The target was the chromosome segregation ATPase from Actinopolymorpha, possibly a single domain of it.

Target sequence: MKAATPTGKAAVCARALAVQNSVGVLTAQDYTKVRNSQQNIAQVQKNLQSLQAVAPPEWKEQIAALSRAVSQLGKAIENLQGQATTAKAWQALGSAAEGVGKSTDNLRQSLSSTCPDLREGLAH

Starting minibinder sequence: NEREREIRRLRRVRRYLRRKIRRLRAAIAASSSSSSSSFSFDEWDYRFYRLLLRLNEKYLAKLEN

This is the structural model for those sequences.
Amino acid sequence: MKAATPTGKAAVCARALAVQNSVGVLTAQDYTKVRNSQQNIAQVQKNLQSLQAVAPPEWKEQIAALSRAVSQLGKAIENLQGQATTAKAWQALGSAAEGVGKSTDNLRQSLSSTCPDLREGLAH
Amino acid sequence: NEREREIRRLRRVRRYLRRKIRRLRAAIAASSSSSSSSFSFDEWDYRFYRLLLRLNEKYLAKLEN
Repeated sequence: MKAATPTGKAAVCARALAVQNSVGVLTAQDYTKVRNSQQNIAQVQKNLQSLQAVAPPEWKEQIAALSRAVSQLGKAIENLQGQATTAKAWQALGSAAEGVGKSTDNLRQSLSSTCPDLREGLAH
Repeated sequence: NEREREIRRLRRVRRYLRRKIRRLRAAIAASSSSSSSSFSFDEWDYRFYRLLLRLNEKYLAKLEN
């Protein structure tokens, strides 16, 4: 009988978990396979757009920050393909990866009181 | 020669990545007796730097053989 599609807490938490899981895929992918890396980055961006559609306004900036960090990671992966022996390229890749990690955790912390299940996906 | 210089540069990067991973592993282990938000992003950084090390080793393997 209940036909409502939730746009509240349950929808936010499910979409936030999808973001977390898709960022996790980025930590395990083979960056020498450019097409696969592009697909996995696109999946994170899609999950962030889905979360943005249901997230309260106060999380908008944090979601955008993660989206920018993921874009920077994608650019750094592509840039490395032609500059793998350049220390600057590896520094940029490391910095982009740290940005994704920090932005993911900042978003998780903002959601932690609303979505306690996200904490179970991170080892301590 | 140029190939040897490239290998040396990649090996320097590998040393840096290994050092970074060692420090992150130690920080995560130390935080197992307490919880804080900074320890959570250390786990993400650890996973990413492990991936970067694997990538660096693939580039080295191509140049060394």

All structures, and all judgments of whether a mutation strengthened, weakened or maintained binding, came from computation rather than measurement.

## Step 1: Y49F/L55Q

In binder helix 2, Y49 lay against target G94 and E98 and hydrogen-bonded to E98, while L55 contacted target Y31, L80 and W90. The predicted effect of Y49F/L55Q was strongly negative. F49 kept its neighbors but lacked the hydroxyl for the hydrogen bond, and Q55 retained only W90. Either loss may have contributed.

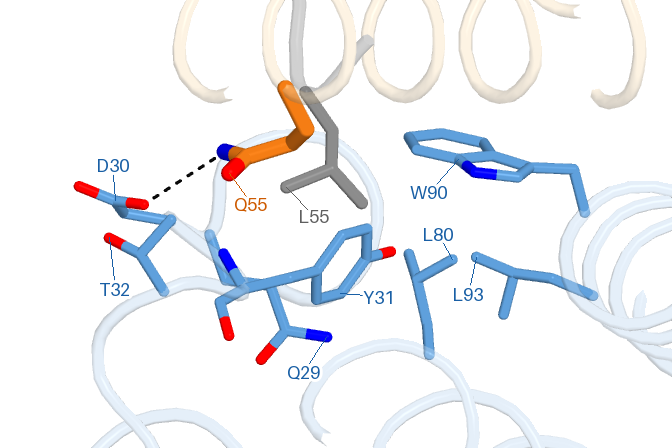
L55Q beside target Y31, L80 and W90, with the old side chain in gray, the new one in orange and target residues in blue. Throughout, dashed lines are the polar contacts of just the one model drawn; some don't hold up in repeat predictions, and the text doesn't count them.

## Step 2: D45L/N56V

Also in helix 2, D45 sat against the like-charged target E98, and N56 against target W90. D45L/N56V was predicted to impair binding. L45 touched target A97 and E98, and V56 stayed on W90, but binder L17 lost W90 and binder F48 lost target L26. Removing a charge repulsion should help, so the cost may have come from valine, whose branched side chain is poorly suited to helices.

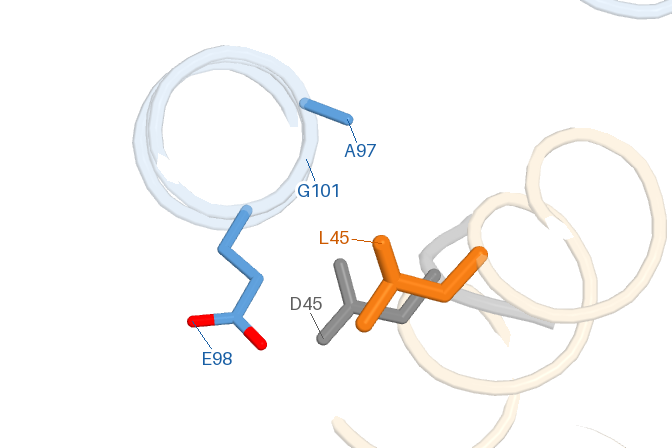
D45L with target A97, E98 and G101.

## Step 3: S38G/L55Q

Binder loop residue S38 had no persistent target contact, whereas L55 met target Y31, L80 and W90. Together, the mutations were predicted to impair binding severely. G38 grazed target A123 and H124. Q55 kept Y31 and W90 and hydrogen-bonded to target D30, but lost L80, and binder L17 left W90. In this setting, the polar bond may not have repaid the lost hydrophobic contacts.

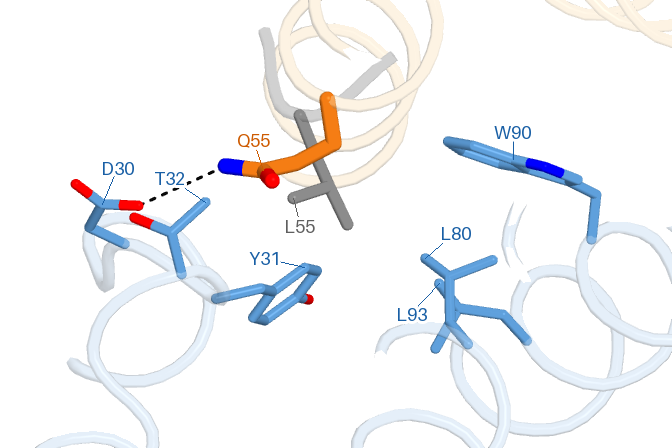
L55Q with target D30, Y31, L80 and W90.

## Step 4: E6A/Y59A

E6, in binder helix 1, touched target T85. Y59, late in helix 2, hydrogen-bonded to target Q81 and rested on A84 and W90. Shortening both to alanine had a large negative predicted effect, and the binder could not be placed reliably. Losing the tyrosine ring beside W90 was a plausible cause, although E6A could have contributed.

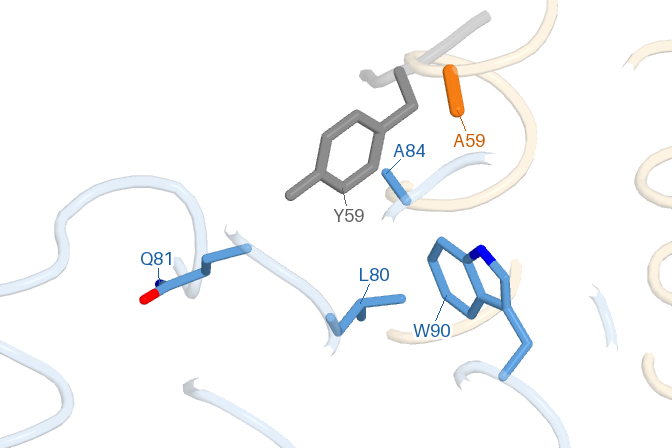
Y59A with target Q81, A84 and W90.

## Step 5: S40W/L52A

S40, in the binder loop, hydrogen-bonded to target R108, and L52, in helix 2, contacted target L93. S40W/L52A was predicted to impair binding greatly. No dependable binding mode emerged. Tryptophan may have been too bulky to replace the serine, or alanine may have left a gap beside L93.

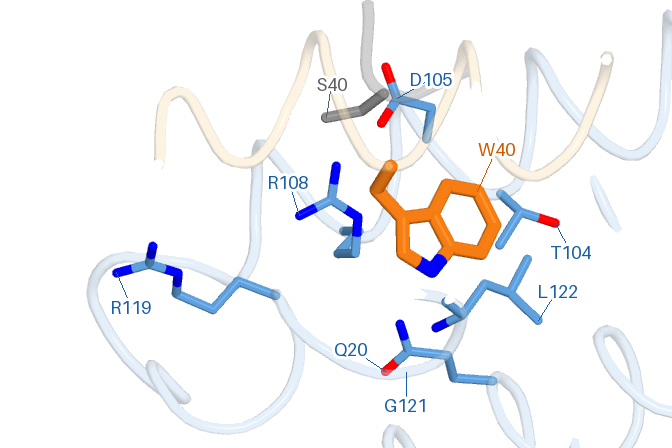
S40W with target T104, D105 and R108.

## Step 6: F48P/Y59H

Binder F48 occupied a largely hydrophobic site formed by target L26, T27, L73, A97 and V100, while Y59 touched target Q81, A84 and W90. The predicted effect was strongly negative, and the arrangement of the complex was uncertain. Proline removes the aromatic ring and interrupts helical hydrogen bonding, making F48P a likely culprit, though it was not separated from Y59H.

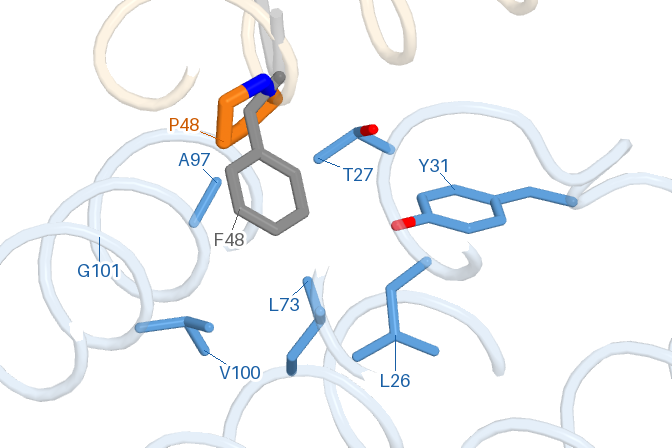
F48P, superimposed on the earlier design's pose, with target L26, T27, L73, A97 and V100.

## Step 7: S38G/L51N/L55Q/K58A

Binder S38 made no lasting contact. Along helix 2, L51 touched target T27 and Y31, L55 touched Y31, L80 and W90, and K58 formed a salt bridge with D30. The combination was predicted to impair binding markedly. N51 hydrogen-bonded to the target backbone at T27 and Q29, and Q55 did so at Q29 and Y31. However, the salt bridge vanished, position 55 lost L80 and W90, and binder L17 also lost W90. These losses may have outweighed the new bonds.

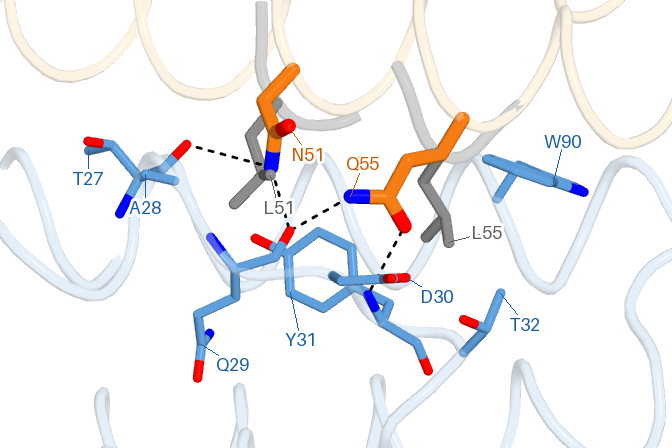
L51N and L55Q with target T27, Q29, D30, Y31 and W90.

## Step 8: E6L/S34A

Binder E6 lay against target T85, and loop residue S34 had no regular partner on the target. E6L/S34A produced a large negative predicted effect. L6 still touched T85 and A34 remained uninvolved, so the contacts did not explain the result.

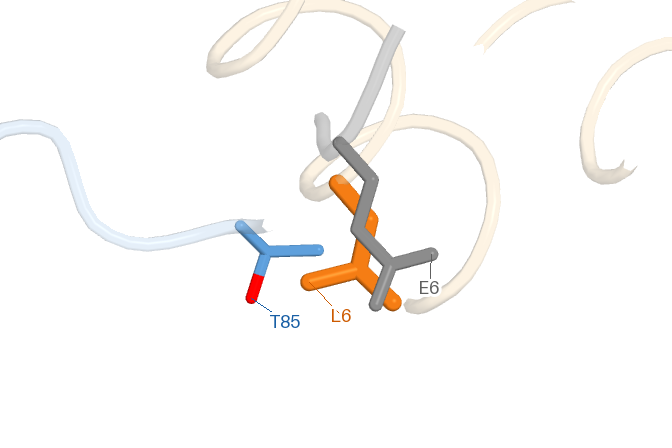
E6L beside target T85.

## Step 9: F48P/Y49W

Binder F48 filled the site around target L26, L73 and V100, and its neighbor Y49 contacted target G94 and hydrogen-bonded to E98. Changing both was predicted to impair binding severely. As in step 6, no trustworthy complex was obtained. Proline may again have distorted helix 2, while tryptophan also removed the hydroxyl at position 49.

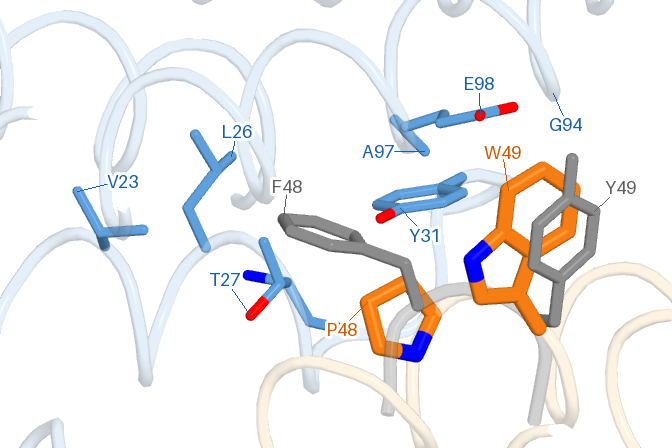
F48P and Y49W with target L26, T27, G94, A97 and E98.

## Step 10: E6R/R9H/L17K/S40T

In binder helix 1, E6 contacted target T85, R9 brushed it, and L17 touched target W90. Loop residue S40 hydrogen-bonded to target R108. The predicted effect was strongly negative, with the binder's position left unresolved. A charge at position 17 might have disturbed hydrophobic packing, but no single mutation could be blamed.

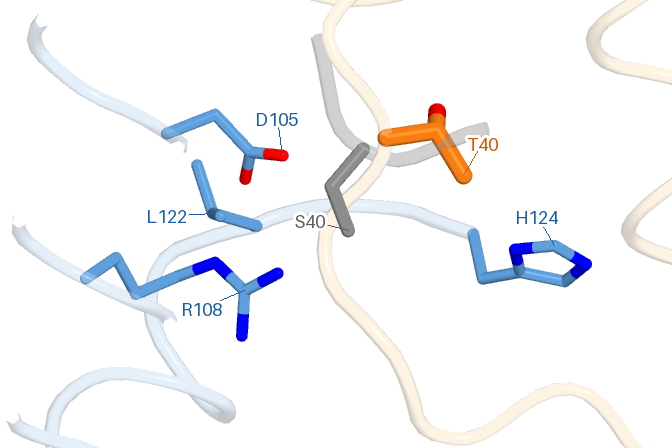
S40T, overlaid on the earlier design's pose, with target D105 and R108.

## Step 11: S40G/F48L/L55K/Y59S

Binder S40 bonded to target R108, F48 filled the site around target L26 and L73, and L55 and Y59 both touched target W90. This set was predicted to impair binding greatly and yielded no reliable model of the complex. Removing two aromatic rings and a hydroxyl while introducing a charge near W90 probably weakened several parts of the interface at once.

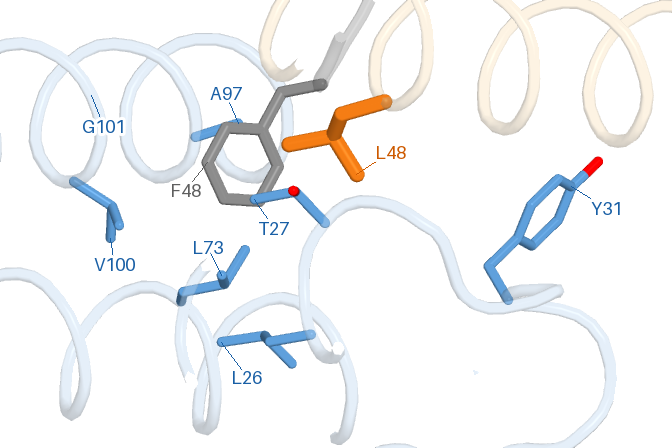
F48L with target L26, T27, L73, A97 and V100.

## Step 12: L10Q/F39M

L10, in binder helix 1, contacted target T85 and W90, whereas loop residue F39 had no consistent target contact. For L10Q/F39M, the predicted effect was large and negative. The binder could not be positioned with certainty. Glutamine may have been too polar for this spot beside W90, although an effect of F39M on the loop remained possible.

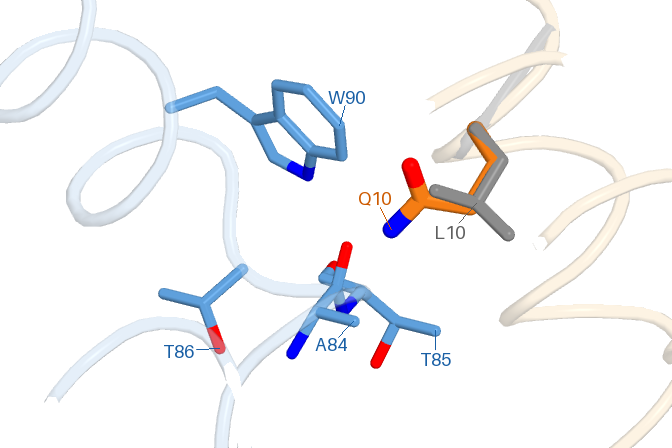
L10Q, placed on the earlier design's pose, with target T85 and W90.

## Step 13: R9Q/D45L

Binder R9 made only glancing contact with target T85, and D45 lay close to the negative charge of target E98. R9Q/D45L was predicted to improve binding and became the current lead. Q9 grazed target T85 and A87, and L45 rested on A97 and E98. Binder W44 gained contact with target A97 and a hydrogen bond to the V23 backbone, and binder F39 reached target T104, although F48 lost target L26.

Leucine plausibly replaced a repulsion with nonpolar packing. Since D45L also appeared in step 2, the different outcomes pointed to a cost from N56V, a benefit from R9Q, or both.

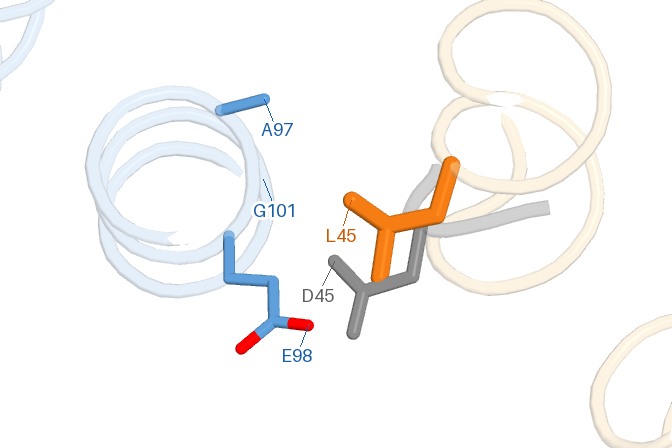
D45L beside target A97, E98 and G101.

## Step 14: S38G/L52I

In the current lead, S38 lightly touched target Q20, and L52 contacted target L93. The predicted effect of S38G/L52I was essentially neutral, and the mutations were not retained. G38 lost its faint contact, while I52 kept L93 and added target Y31. Isoleucine apparently supplied similar hydrophobic bulk, and the serine seemed to contribute little.

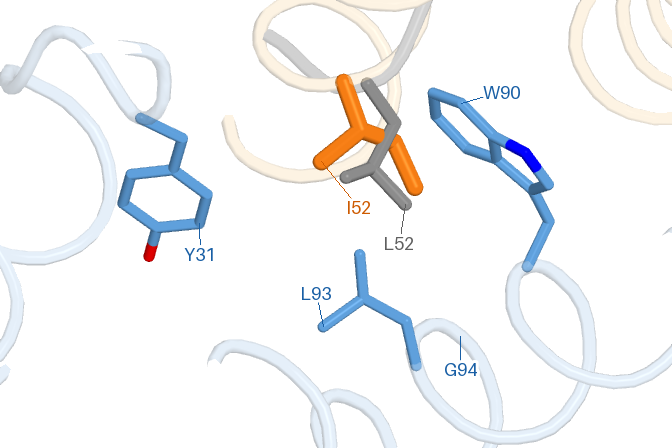
L52I with target Y31, W90 and L93.

## Step 15: E6M/F48V

Binder E6 touched target T85, and F48 now contacted target T27, Y31, L73, L93 and A97. E6M/F48V was predicted to impair binding. M6 stayed on T85 and binder L52 gained Y31, but V48 retained only T27. Valine was probably too short to reach the hydrophobic residues met by the phenyl ring, though E6M may have shared the cost.

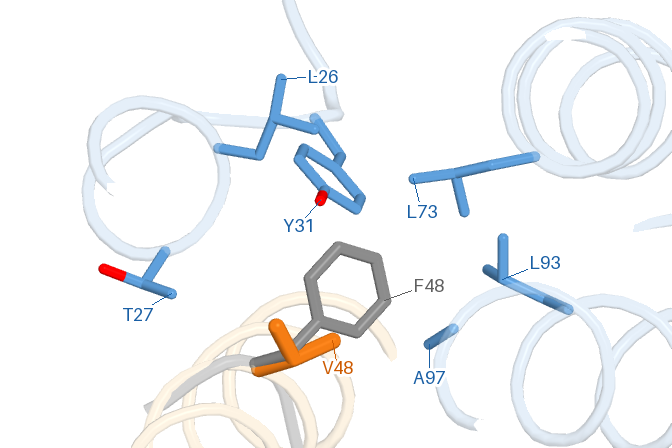
F48V with target T27, Y31, L73, L93 and A97.

## Step 16: F41K/R50K

F41, at the start of binder helix 2, lay against target G101, K102 and D105. R50, farther along, had no stable target contact. The predicted effect was positive, and this variant became the current lead. K41 kept G101 and D105 but not K102, K50 stayed off the target, and binder K58 lost its salt bridge with target D30. Lysine may have complemented the acidic D105, but no salt bridge was seen there, and R50K could also have contributed.

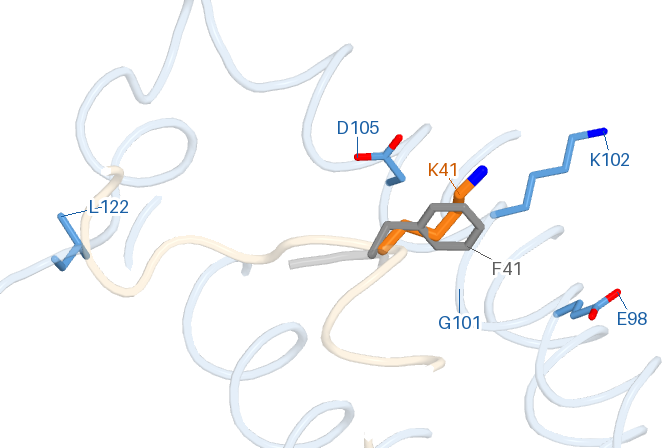
F41K with target G101, K102 and D105.

## Step 17: L10T/R47L/F48Y/L63E

Binder L10 contacted target T85 and W90, R47 touched T27, F48 sat among T27, Y31, L73, L93 and A97, and L63 skimmed T85. These mutations were predicted to impair binding severely, leaving no credible placement for the binder. A hydroxyl in the hydrophobic site at position 48, or a smaller, more polar residue at position 10, could have been responsible, but neither was tested alone.

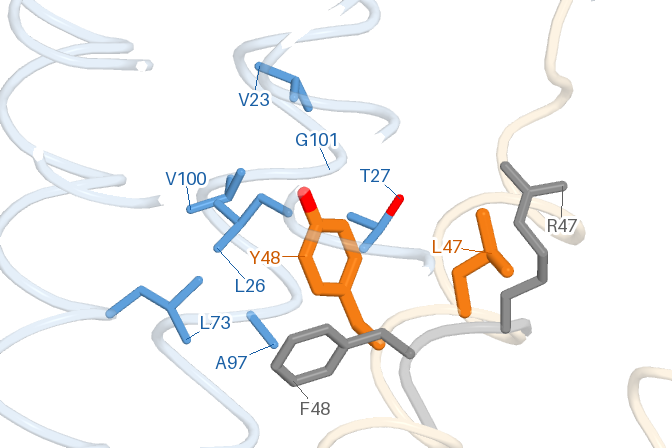
R47L and F48Y with target L26, T27, L73 and A97.

## Step 18: E6K/V13A/L51N/L55Q

In binder helix 1, E6 touched target T85, and V13 touched A87 and W90. In helix 2, L51 contacted target T27 and Y31, while L55 now rested only on W90. The combination was predicted to improve binding and was adopted as the current lead. K6 and A13 kept their predecessors' contacts. N51 met target A28 and hydrogen-bonded to the Q29 backbone, and Q55 lay against Y31 and W90. Binder Q9 and R12 gained target T86 and A87, respectively. Target L26 exchanged binder W44 for F48, and binder L17 lost W90.

The smaller alanine may have let helix 1 settle closer, while asparagine suited the target loop's backbone. L55Q had accompanied large predicted losses in steps 1, 3 and 7, the last also with L51N. Its effect may therefore have depended on context, as L55 had by now already lost target Y31 and L80.

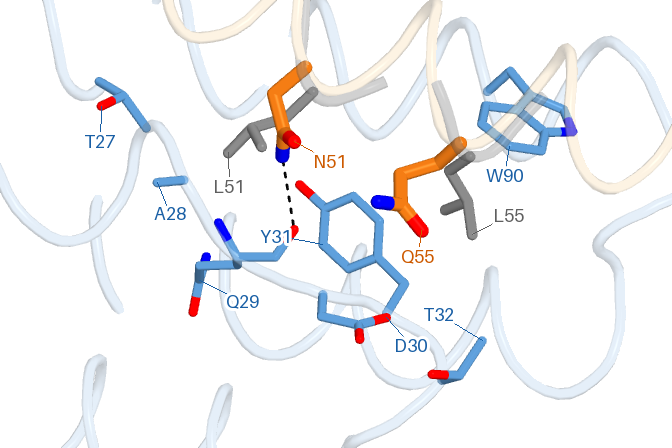
L51N and L55Q with target A28, Q29, Y31 and W90.

## Step 19: N56Q/L63T

Binder N56 contacted target W90, and L63 lay at the fringe of target T85. N56Q/L63T was predicted to leave binding about the same and was not carried forward. Both new residues kept those contacts. Binder N51 gained a hydrogen bond to the target T27 backbone, while L10 lost W90, changes that may have offset each other.

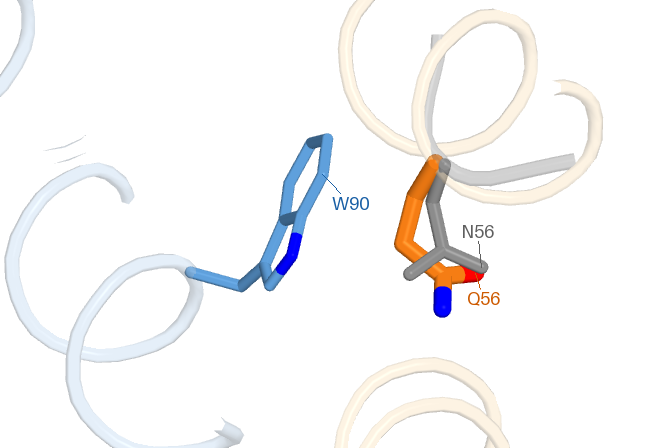
N56Q beside target W90.

## Final design and target preferences

The best design came from step 18 and carried E6K/R9Q/V13A/F41K/D45L/R50K/L51N/L55Q. It was predicted to bind far better than the starting design, with a confidently modelled interface.

Final sequence: NERERKIRQLRRARRYLRRKIRRLRAAIAASSSSSSSSFSKDEWLYRFYKNLLRQNEKYLAKLEN

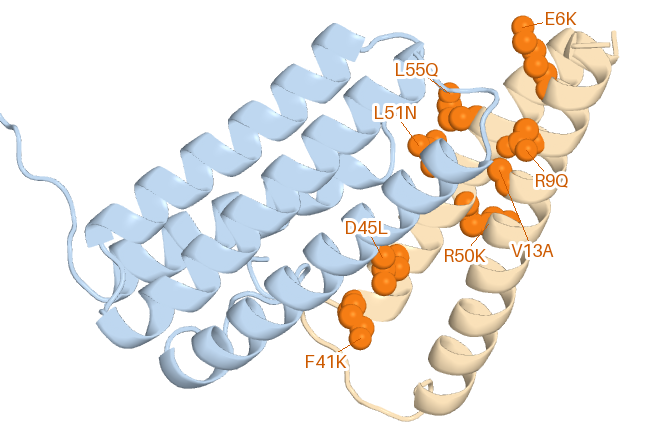
The final complex, with the target in pale blue, the binder in pale orange and side chains that differ from the start as orange spheres.

Because mutations were always combined, preferences at individual positions remained inferences. The predictions favored an aromatic core on binder helix 2. F48 filled the site lined by target L26, T27, L73, L93 and A97, and every variant replacing it fared worse. W44, never mutated, lay against target V23, T27, A97, V100 and G101. Target W90 formed a second center, surrounded by binder L10, A13, L52, Q55, N56 and Y59. Here the predictions favored leucine at 10, leucine or isoleucine at 52, an amide at 56 and tyrosine at 59, with room for a small residue at 13.

Around these centers, the favored side chains complemented the target's polar groups. Target E98 was met by the hydroxyl of binder Y49, a salt bridge from K20 and uncharged leucine at 45. Lysine was accepted at 41 beside target D105, and amides at 51 and 55 suited the target's A28–Y31 loop, though only in the later combination. The predictions argued against proline in helix 2, shrinking F48 or Y59, placing polar residues at position 10, replacing S40, and keeping an acidic side chain next to target E98.